The target is a DUF4262 domain-containing protein from Actinomycetota.

Target sequence: MSELQYEPMEHMEKLQWMLDTNGWGIEPVKPITGDSPRAGYSYTFGLKSLIGYPDLAIFGLAPAAARGLLDLIITHLRSGGELPVGQPFNGLLDNDLVSVLVDVALPRHAALFPTLPLIYKNDEWQVRQFIWPDRSGALPWDDTWPEELRFAQPILNSF

Starting minibinder sequence: MDEKEKFYELYELLKSSKGNKIFKEVAEEFKEEYEAAKDPKYRKIILELFWTYLFIVFKKYLKR

Folding the sequences together gives this model.
């Protein structure tokens, strides 16, 4: 019973401090290794309340790298910019590379984002996954996407 | 040059770009993951991710 309801005081204090200080924060999630592996990822919390935008997730990149990309995206959004969903766009990354935002298929993937129901205290939140390209400009659904990167960037817009 | 040598070459390049704390943090993250990975397949993936990260954002961070 107590462990299912346990939330470390230091973790909750950090989440609240980030919200009080910046209006949003980032939750890094370590990869799982072994027989049923899953790539690591990072996701935001607080964007819904701060700017009315779904929270963002990035897969495959380590936390500092993911934070850098999330900062670029959020800076663009807070300046009044818009980003299409489901359509490639450039201007965010170097070398005219395109990226894509997709809506995460909830409730199928909701368990990946446990901080969101904790912070919002409801089930009305949404997540968008930022899809980064490889060095050739390929996206994960392209035939030229490197096989070694397939594990790193699962695509969460379907079941 | 083998993949291990390529990894540490990228690591030293990014770490030597002094004056940018974000790059130093990213380089140390990739190094930690690379050295912790026991499977050569995962090491290859980490190298490709490191190179991809630099390719997609390196210039953006030089201007910040």
């Amino acid at each position: 019973m107590s462990e299912l309801q346990y939330e470390p005081m230091e973790h909750m204090e950090k989440l609240q401090w980030m919200l009080d200080t910046n209006g949003w924060g980032i939750e890094p999630v370590k990869p799982i290794t072994g027989d049923s592996p899953r790539a690591g990822y990072s996701y935001t919390f607080g964007l819904k309340s701060l700017i009315g935008y779904p929270d963002l997730a990035i897969f495959g990149l380590a936390p500092a790298a993911a934070r850098g990309l999330l900062d670029l995206i959020i800076t663009h959004l807070r300046s009044g910019g818009e980003l299409p969903v489901g359509q490639p766009f450039n201007g965010l990354l170097d070398n005219d590379l395109v990226s894509v935002l997709v809506d995460v298929a909830l409730p199928r993937h909701a368990a990946l984002f446990p901080t969101l129901p904790l912070i919002y205290k409801n089930d009305e939140w949404q997540v968008r996954q930022f899809i980064w390209p490889d060095r050739s400009g390929a996206l994960p659904w392209d035939d030229t996407w490197p096989e070694e990167l397939r594990f790193a960037q699962p695509i969460l817009n379907s079941f | 040059m083998d993949e291990k040598e390529k990894f540490y070459e990228l690591y030293e390049l990014l770490k030597s770009s002094k004056g940018n704390k974000i790059f130093k943090e990213v380089a140390e993250e990739f190094k930690e993951e690379y050295e912790a990975a026991k499977d050569p397949k995962y090491r290859k993936i980490i190298l490709e991710l490191f190179w991809t990260y630099l390719f997609i954002v390196f210039k953006k961070y030089l201007k910040r």

All structures and effects reported here come from a structural model and, however plausible, remain untested by experiment.

## Variant 1

The starting design, the first baseline, receives p.Glu48Tyr/p.Phe55Ile in helix 3. Binder Glu48 forms a salt bridge with target Arg135 and lies near the like-charged Glu148, while Phe55 rests against target Asn95, Leu97 and Arg135.

The variant is predicted to bind worse. Tyr48 touches Arg135 but cannot pair with its charge, and Ile55 no longer reaches Leu97. Either loss could be responsible.

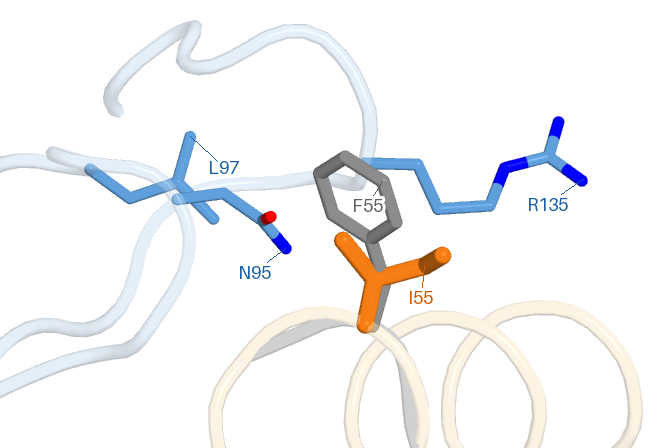
Substitution p.Phe55Ile beside target Asn95, Leu97 and Arg135, with the old side chain gray, the new one orange and target residues blue. Dashes in these pictures mark polar contacts in a single prediction; the text follows the consensus of the predictions, so the two can differ.

## Variant 2

In p.Glu29Gln/p.Thr52Gln, the first site is on binder helix 2, where Glu29 contacts target Ala62, Pro63 and Ala64 and hydrogen-bonds to the Ala64 backbone. Binder Thr52 sits against target Trp132 and Asp134.

This pair is inferior by the score. Gln29 keeps the hydrogen bond, and Gln52 adds one to the target's Arg135 backbone. Gln52 also reaches target Leu149, which binder Leu49 loses, so the longer side chain may disturb neighboring packing.

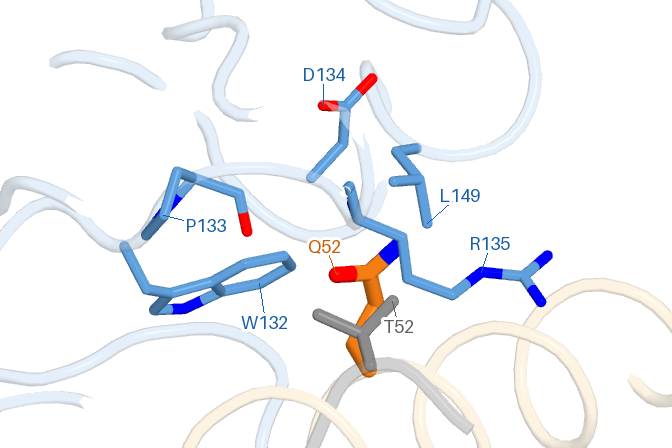
Substitution p.Thr52Gln with target Trp132, Asp134, Arg135 and Leu149.

## Variant 3

The combination p.Glu29Asn/p.Tyr53Arg/p.Tyr61Leu alters the binder's hydrogen-bond partner for target Ala64 and two tyrosines of helix 3. Tyr53 touches target Ala65, and Tyr61 lies against target Gly68, bonding to its backbone.

Predicted binding is far worse, and the model cannot place the binder reliably. A charged arginine may suit the nonpolar surface at Ala65 poorly, but the substitutions cannot be separated.

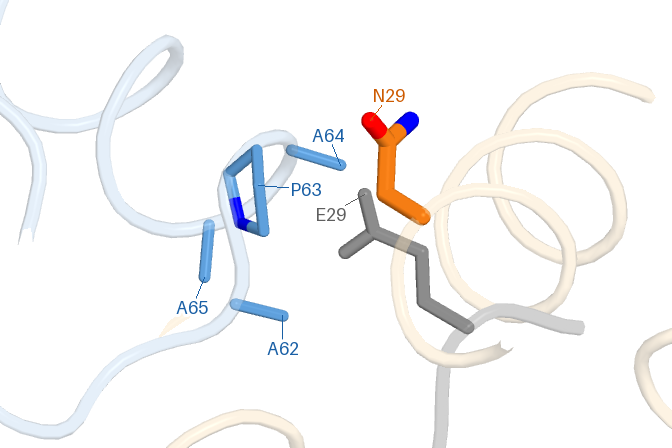
Substitution p.Glu29Asn with target Ala62, Pro63, Ala64 and Ala65.

## Variant 4

Aromatic side chains enter helix 3 with p.Lys44Trp/p.Thr52Tyr. Binder Lys44 has no consistent target contact, whereas Thr52 meets target Trp132 and Asp134.

The change is predicted to be deleterious. No dependable pose emerges, so crowding by tyrosine in the space occupied by threonine is only a conjecture.

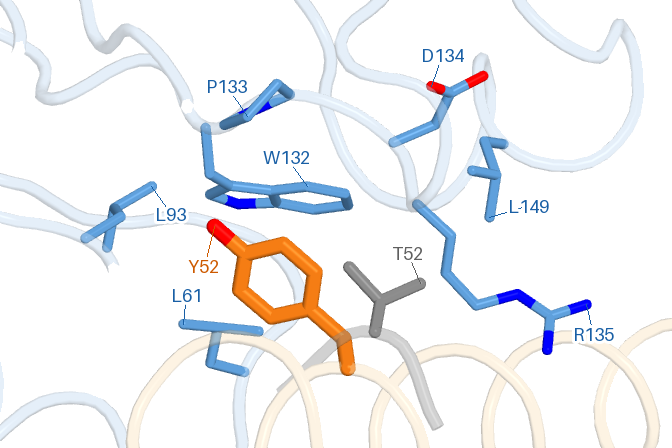
Substitution p.Thr52Tyr with target Trp132, Pro133, Asp134 and Arg135.

## Variant 5

Next comes p.Phe30Tyr/p.Tyr61Asn. Binder Phe30, in helix 2, makes no lasting contact with the target, while Tyr61 has its packing and hydrogen bond at target Gly68.

The variant is predicted to bind far better and becomes the baseline. Tyr30 lies against target Ala62 and hydrogen-bonds to its backbone, while Asn61 has no stable partner. The added hydroxyl plausibly anchors helix 2, although removing the bulky Tyr61 may also help.

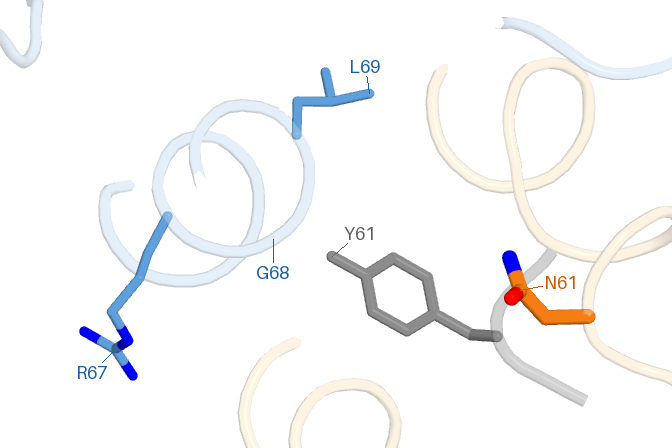
Substitution p.Tyr61Asn with target Arg67, Gly68 and Leu69.

## Variant 6

The substitutions p.Glu48Tyr/p.Phe58Ile affect binder Glu48, which pairs with target Arg135 and touches Glu148 and Leu149, and binder Phe58, which only grazes target Asp94.

By the score, the result is inferior. Tyr48 retains only Glu148, and Ile58 remains marginal. Binder Lys44 gains a salt bridge to target Glu148, apparently without compensating. Both variants with Tyr48 rank lower, suggesting that the ring fits poorly among these charges, though it is never tested alone.

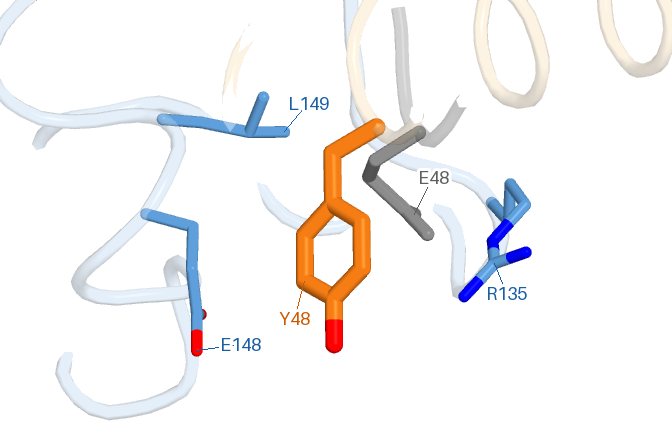
Substitution p.Glu48Tyr with target Arg135, Glu148 and Leu149.

## Variant 7

In p.Glu33Leu/p.Thr52Glu, the binder gives up Glu33, in faint contact with target Ala62, and Thr52, next to target Trp132 and Asp134.

The predicted effect is strongly deleterious, leaving no credible bound arrangement. Glu52 would put a negative charge beside Asp134, making repulsion a reasonable explanation, but Leu33 may contribute.

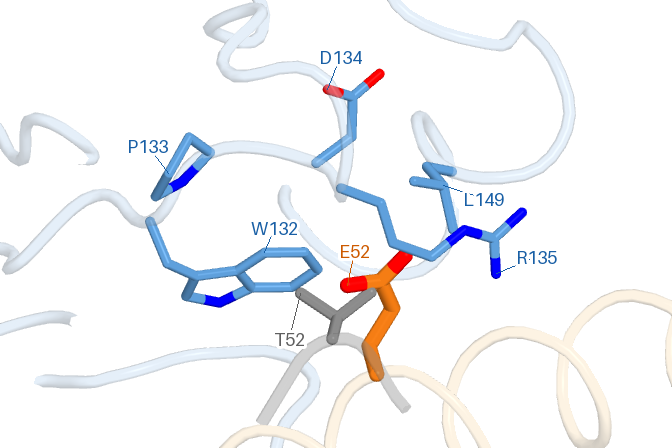
Substitution p.Thr52Glu with target Trp132, Asp134 and Arg135.

## Variant 8

Two binder glutamates change in p.Glu29Asp/p.Glu48Leu. Glu29 bonds to the target's Ala64 backbone, and Glu48 bridges to target Arg135.

This combination is predicted to be neutral, and the baseline stays. The shorter Asp29 preserves the hydrogen bond, while Leu48 touches only target Glu148. The salt bridge therefore seems dispensable, perhaps because removing the charge also relieves repulsion from Glu148.

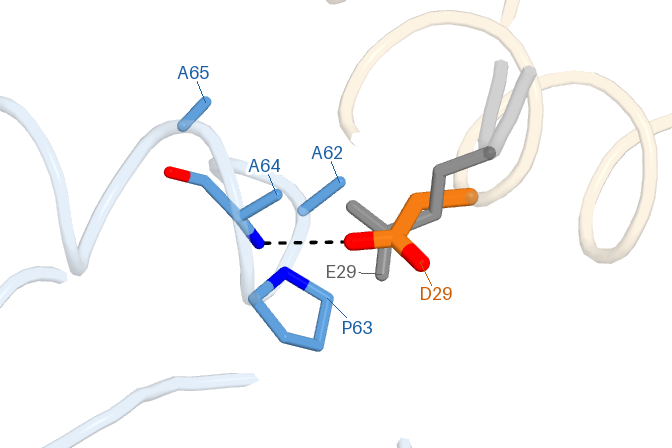
Substitution p.Glu29Asp with target Ala62, Pro63 and Ala64.

## Variant 9

With p.Glu29His/p.Leu49Phe, rings replace binder Glu29, which spans target Ala62 to Ala64, and binder Leu49, which nestles against target Trp132 and Leu149.

The variant is markedly inferior by the score. His29 touches only Ala62 and lacks the bond to Ala64. Phe49 extends to target Gly60 and Ala152, yet this broader contact does not rescue the pair. The missing bond or an oversized ring could account for the decline.

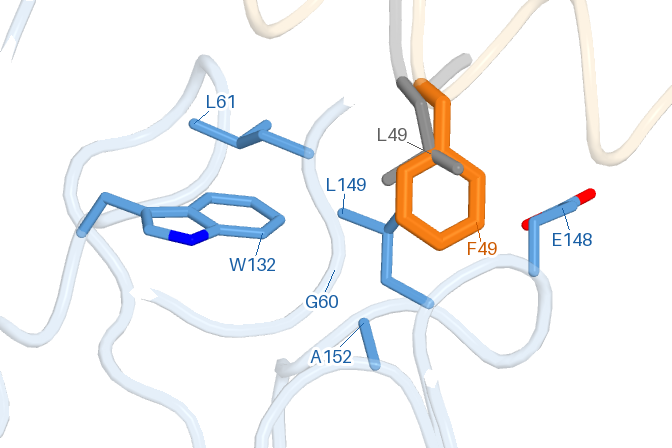
Substitution p.Leu49Phe with target Gly60, Trp132, Leu149 and Ala152.

## Variant 10

Near the end of helix 3, p.Lys59His/p.Lys60Tyr replaces adjacent binder lysines. Lys59 touches target Asp94 and hydrogen-bonds to it through the backbone, while Lys60 has no persistent contact in this baseline.

Much worse binding is predicted. His59 meets target Asn95 and Leu97 instead of Asp94, and Tyr60 touches target Leu72. Binder Phe55 also loses its backbone bond to Asn95. The helix end appears to shift on this loop, possibly because less positive charge faces Asp94.

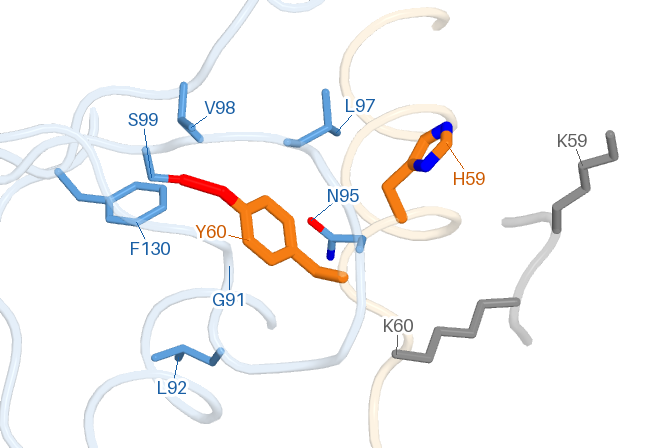
Substitutions p.Lys59His/p.Lys60Tyr near target Gly91, Leu92, Asn95 and Leu97, with the old binder laid onto the new pose.

## Variant 11

In p.Glu25Lys/p.Glu29Ile/p.Ile56Arg, each original binder residue contacts the target. Glu25 forms a salt bridge with Arg67, and Glu29 bonds to Ala64. Ile56 sits among Leu93, Trp132 and Pro133, with a backbone-to-backbone bond to Asp94.

The set is predicted to be highly deleterious, and the binder's position becomes uncertain. Each substitution is suspect: Lys25 would face a like charge, Ile29 has no polar side chain, and Arg56 would bring charge into a hydrophobic site.

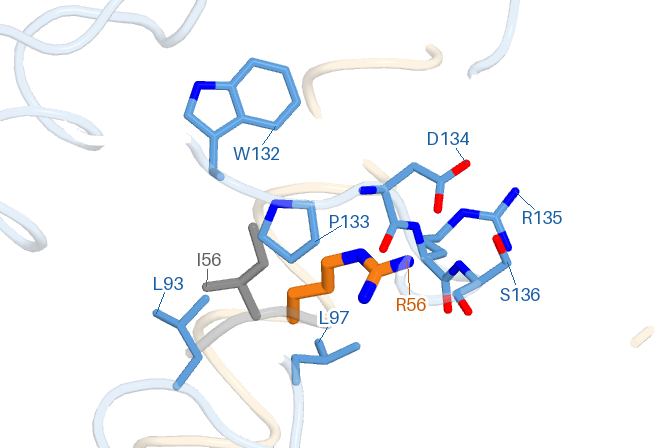
Substitution p.Ile56Arg near target Leu93, Leu97, Trp132 and Pro133, with the variant laid onto the earlier design's pose.

## Variant 12

The pair p.Ile22Glu/p.Ile45Ala removes binder Ile22, which touches target Ala64, and binder Ile45, which just brushes target Glu148.

Predicted binding is essentially unchanged, so neither substitution is kept. Glu22 only skims target Ala64 and Gly68, while Ala45 contacts Glu148. Both positions appear peripheral enough to tolerate losing a branched hydrophobic side chain.

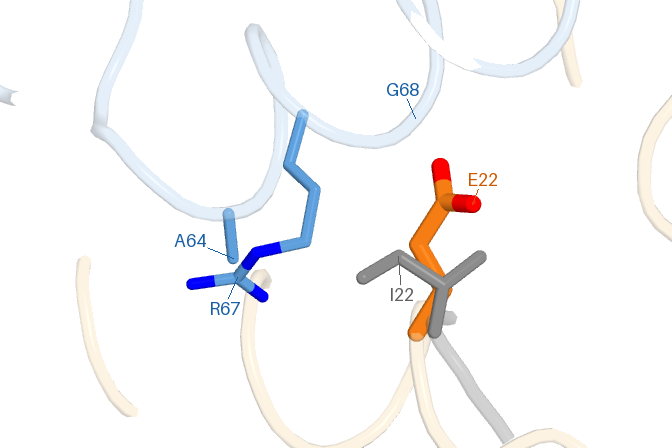
Substitution p.Ile22Glu with target Ala64, Arg67 and Gly68.

## Variant 13

The substitutions p.Glu29Gln/p.Ile56Met act on binder Glu29, the partner of the target's Ala64 backbone, and binder Ile56, lodged against target Leu93, Trp132 and Pro133.

This variant is superior by the score and is the new baseline. Gln29 maintains the hydrogen bond. Met56 keeps Leu93, Trp132 and the backbone bond to target Asp94, and binder Phe58 regains its own backbone bond to Asp94. Flexible methionine may let the helix settle against this loop. Gln29 also occurs in the inferior variant 2, which points toward Met56 without isolating it.

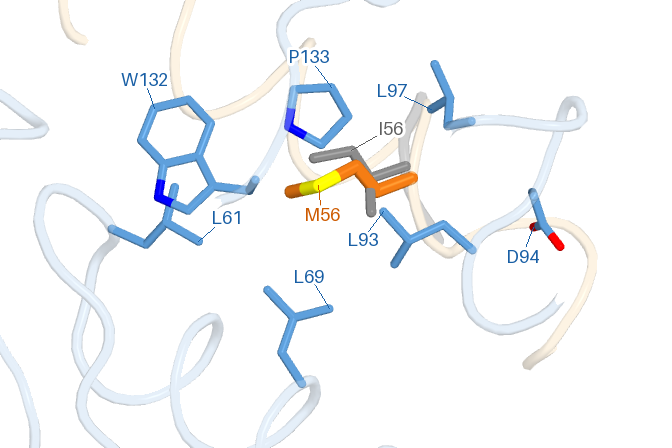
Substitution p.Ile56Met with target Leu93, Asp94, Leu97, Trp132 and Pro133.

## Variant 14

In p.Ile22Leu/p.Lys24His/p.Asn61Met, binder Ile22 starts out against target Gly68, whereas Lys24 and Asn61 have no regular target contacts.

The combination is predicted to be beneficial and is carried forward as the baseline. Leu22 covers target Ala64 as well as Gly68, Met61 reaches target Gly68 and Leu72, and His24 remains off the interface. Fuller nonpolar coverage of this target helix is the likely reason, though individual contributions are unresolved.

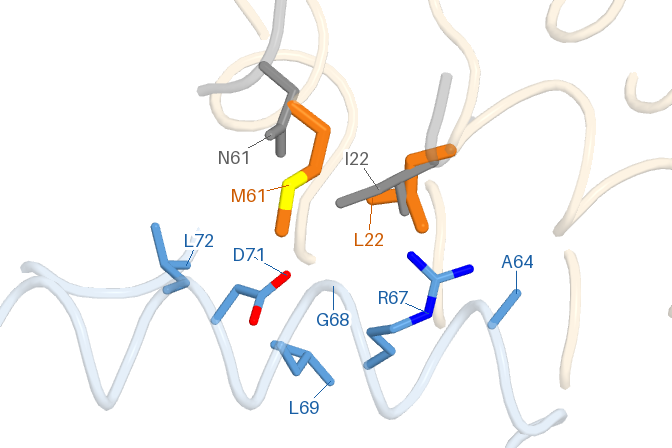
Substitutions p.Ile22Leu/p.Asn61Met with target Ala64, Gly68 and Leu72.

## Variant 15

The next pair is p.Thr52Ile/p.Arg64Gln. Binder Thr52 adjoins target Trp132 and Asp134, and the binder's terminal Arg64 lightly touches target Asp71 and Leu72.

The score shows no clear difference, and the baseline is retained. Ile52 keeps the same partners, while Gln64 makes no sustained contact. Isoleucine shares threonine's branching next to the backbone, so shape may matter more here than the hydroxyl.

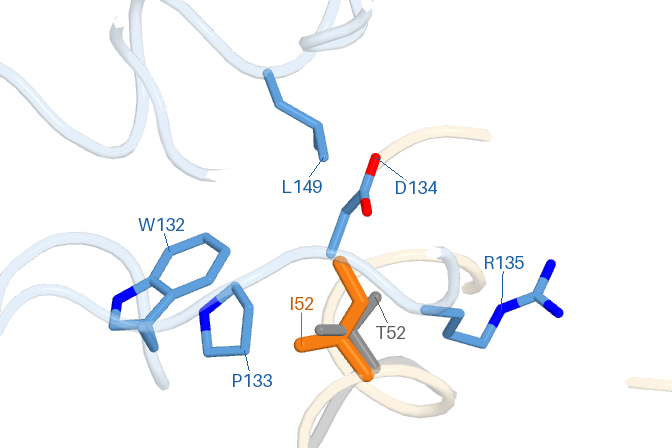
Substitution p.Thr52Ile with target Trp132, Pro133 and Asp134.

## Variant 16

With p.Leu14Phe/p.Thr52Ile/p.Phe55Glu, the changes include binder Leu14, off the interface in helix 1. Thr52 contacts target Trp132 and Asp134, and Phe55 contacts target Asn95, Leu97 and Arg135.

A neutral effect is predicted, leaving the baseline in place. Phe14 makes no contact, and Ile52 additionally touches Arg135. Glu55 loses Leu97 but keeps its backbone bond to Asn95 and adds a further hydrogen bond there, while binder Lys60 forms a salt bridge with target Asp94. These polar gains may offset the lost ring.

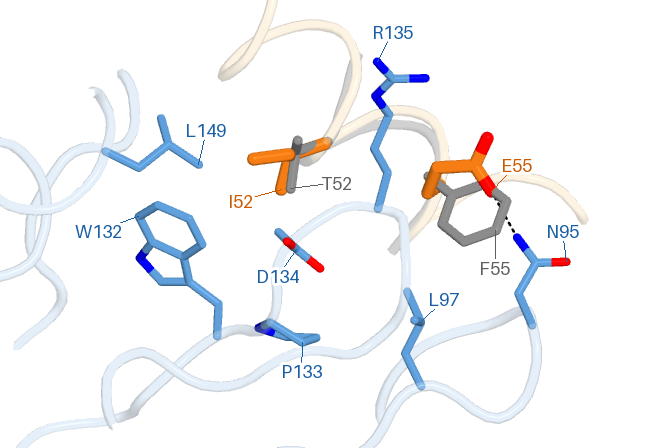
Substitutions p.Thr52Ile/p.Phe55Glu with target Asn95, Leu97, Trp132 and Arg135.

## Variant 17

Larger side chains arrive with p.Thr52Tyr/p.Phe55Trp. Binder Thr52 abuts target Trp132 and Asp134, while Phe55 lies across target Asn95, Leu97 and Arg135 and bonds to Asn95 through its backbone.

The variant is predicted to bind far worse. Tyr52 gains target Leu61 and a bond to the Pro133 backbone, but Trp55 loses Asn95, and binder Met56 loses its backbone bond to target Asp94. The added bulk probably pushes helix 3 off this loop, consistent with the decline in variant 4, which also carries Tyr52.

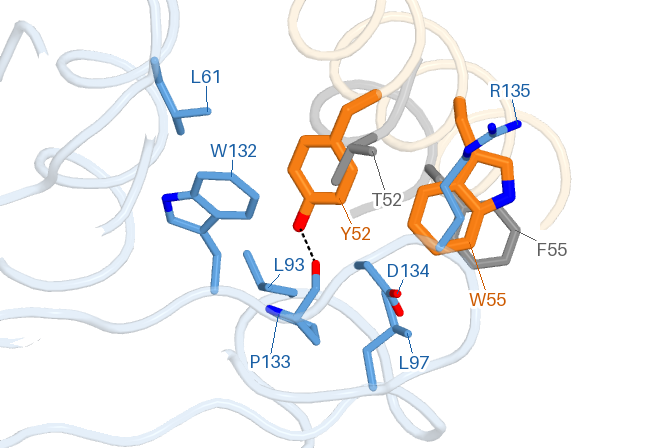
Substitutions p.Thr52Tyr/p.Phe55Trp with target Leu61, Leu97, Trp132, Pro133 and Arg135.

## Final design and target preferences

The best design is variant 14, which differs from the start by p.Ile22Leu/p.Lys24His/p.Glu29Gln/p.Phe30Tyr/p.Ile56Met/p.Tyr61Met. It is predicted to bind far better than the starting design, with a confidently modelled interface.

Final sequence: MDEKEKFYELYELLKSSKGNKLFHEVAEQYKEEYEAAKDPKYRKIILELFWTYLFMVFKKMLKR

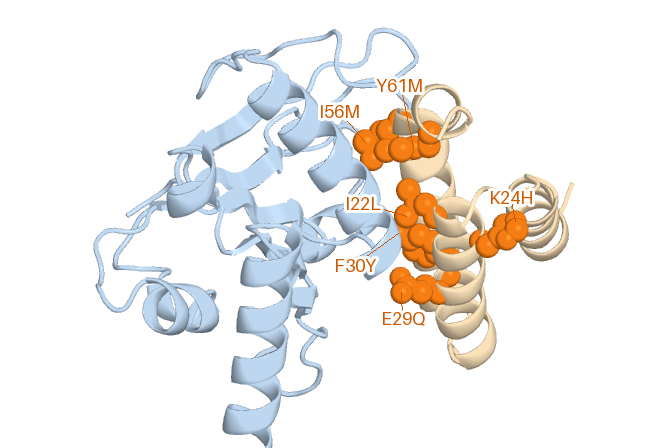
The whole final complex, with the target pale blue, the binder pale orange and side chains that differ from the start as orange spheres.

Along target Ala62 to Leu72, the predictions favor backbone hydrogen bonds surrounded by nonpolar packing. Binder Tyr30 bonds to Ala62, and glutamine, glutamate or aspartate at position 29 bonds to Ala64. Binder Leu22, Val26, Tyr53, Val57 and Met61 cover the nonpolar face of the target helix, while Glu25 pairs with target Arg67.

Around target Leu93, Trp132 and Leu149, the predictions favor moderately sized, uncharged side chains: leucine at binder position 49, threonine or isoleucine at 52, and methionine at 56. The backbone of binder residues 55, 56 and 58 to 60 holds target Asp94 and Asn95, with lysines favored at 59 and 60. Position 55 accepts phenylalanine or glutamate, and position 48 glutamate or leucine.

The predictions argue against tyrosine at binder position 48, larger rings at 49, 52 or 55, glutamine or glutamate at 52, arginine at 53 or 56, and losing the hydrogen bond at 29, although each was tested only in combination. Extra contacts appear to be worth little if they displace helix 3 from target Asp94 and Asn95.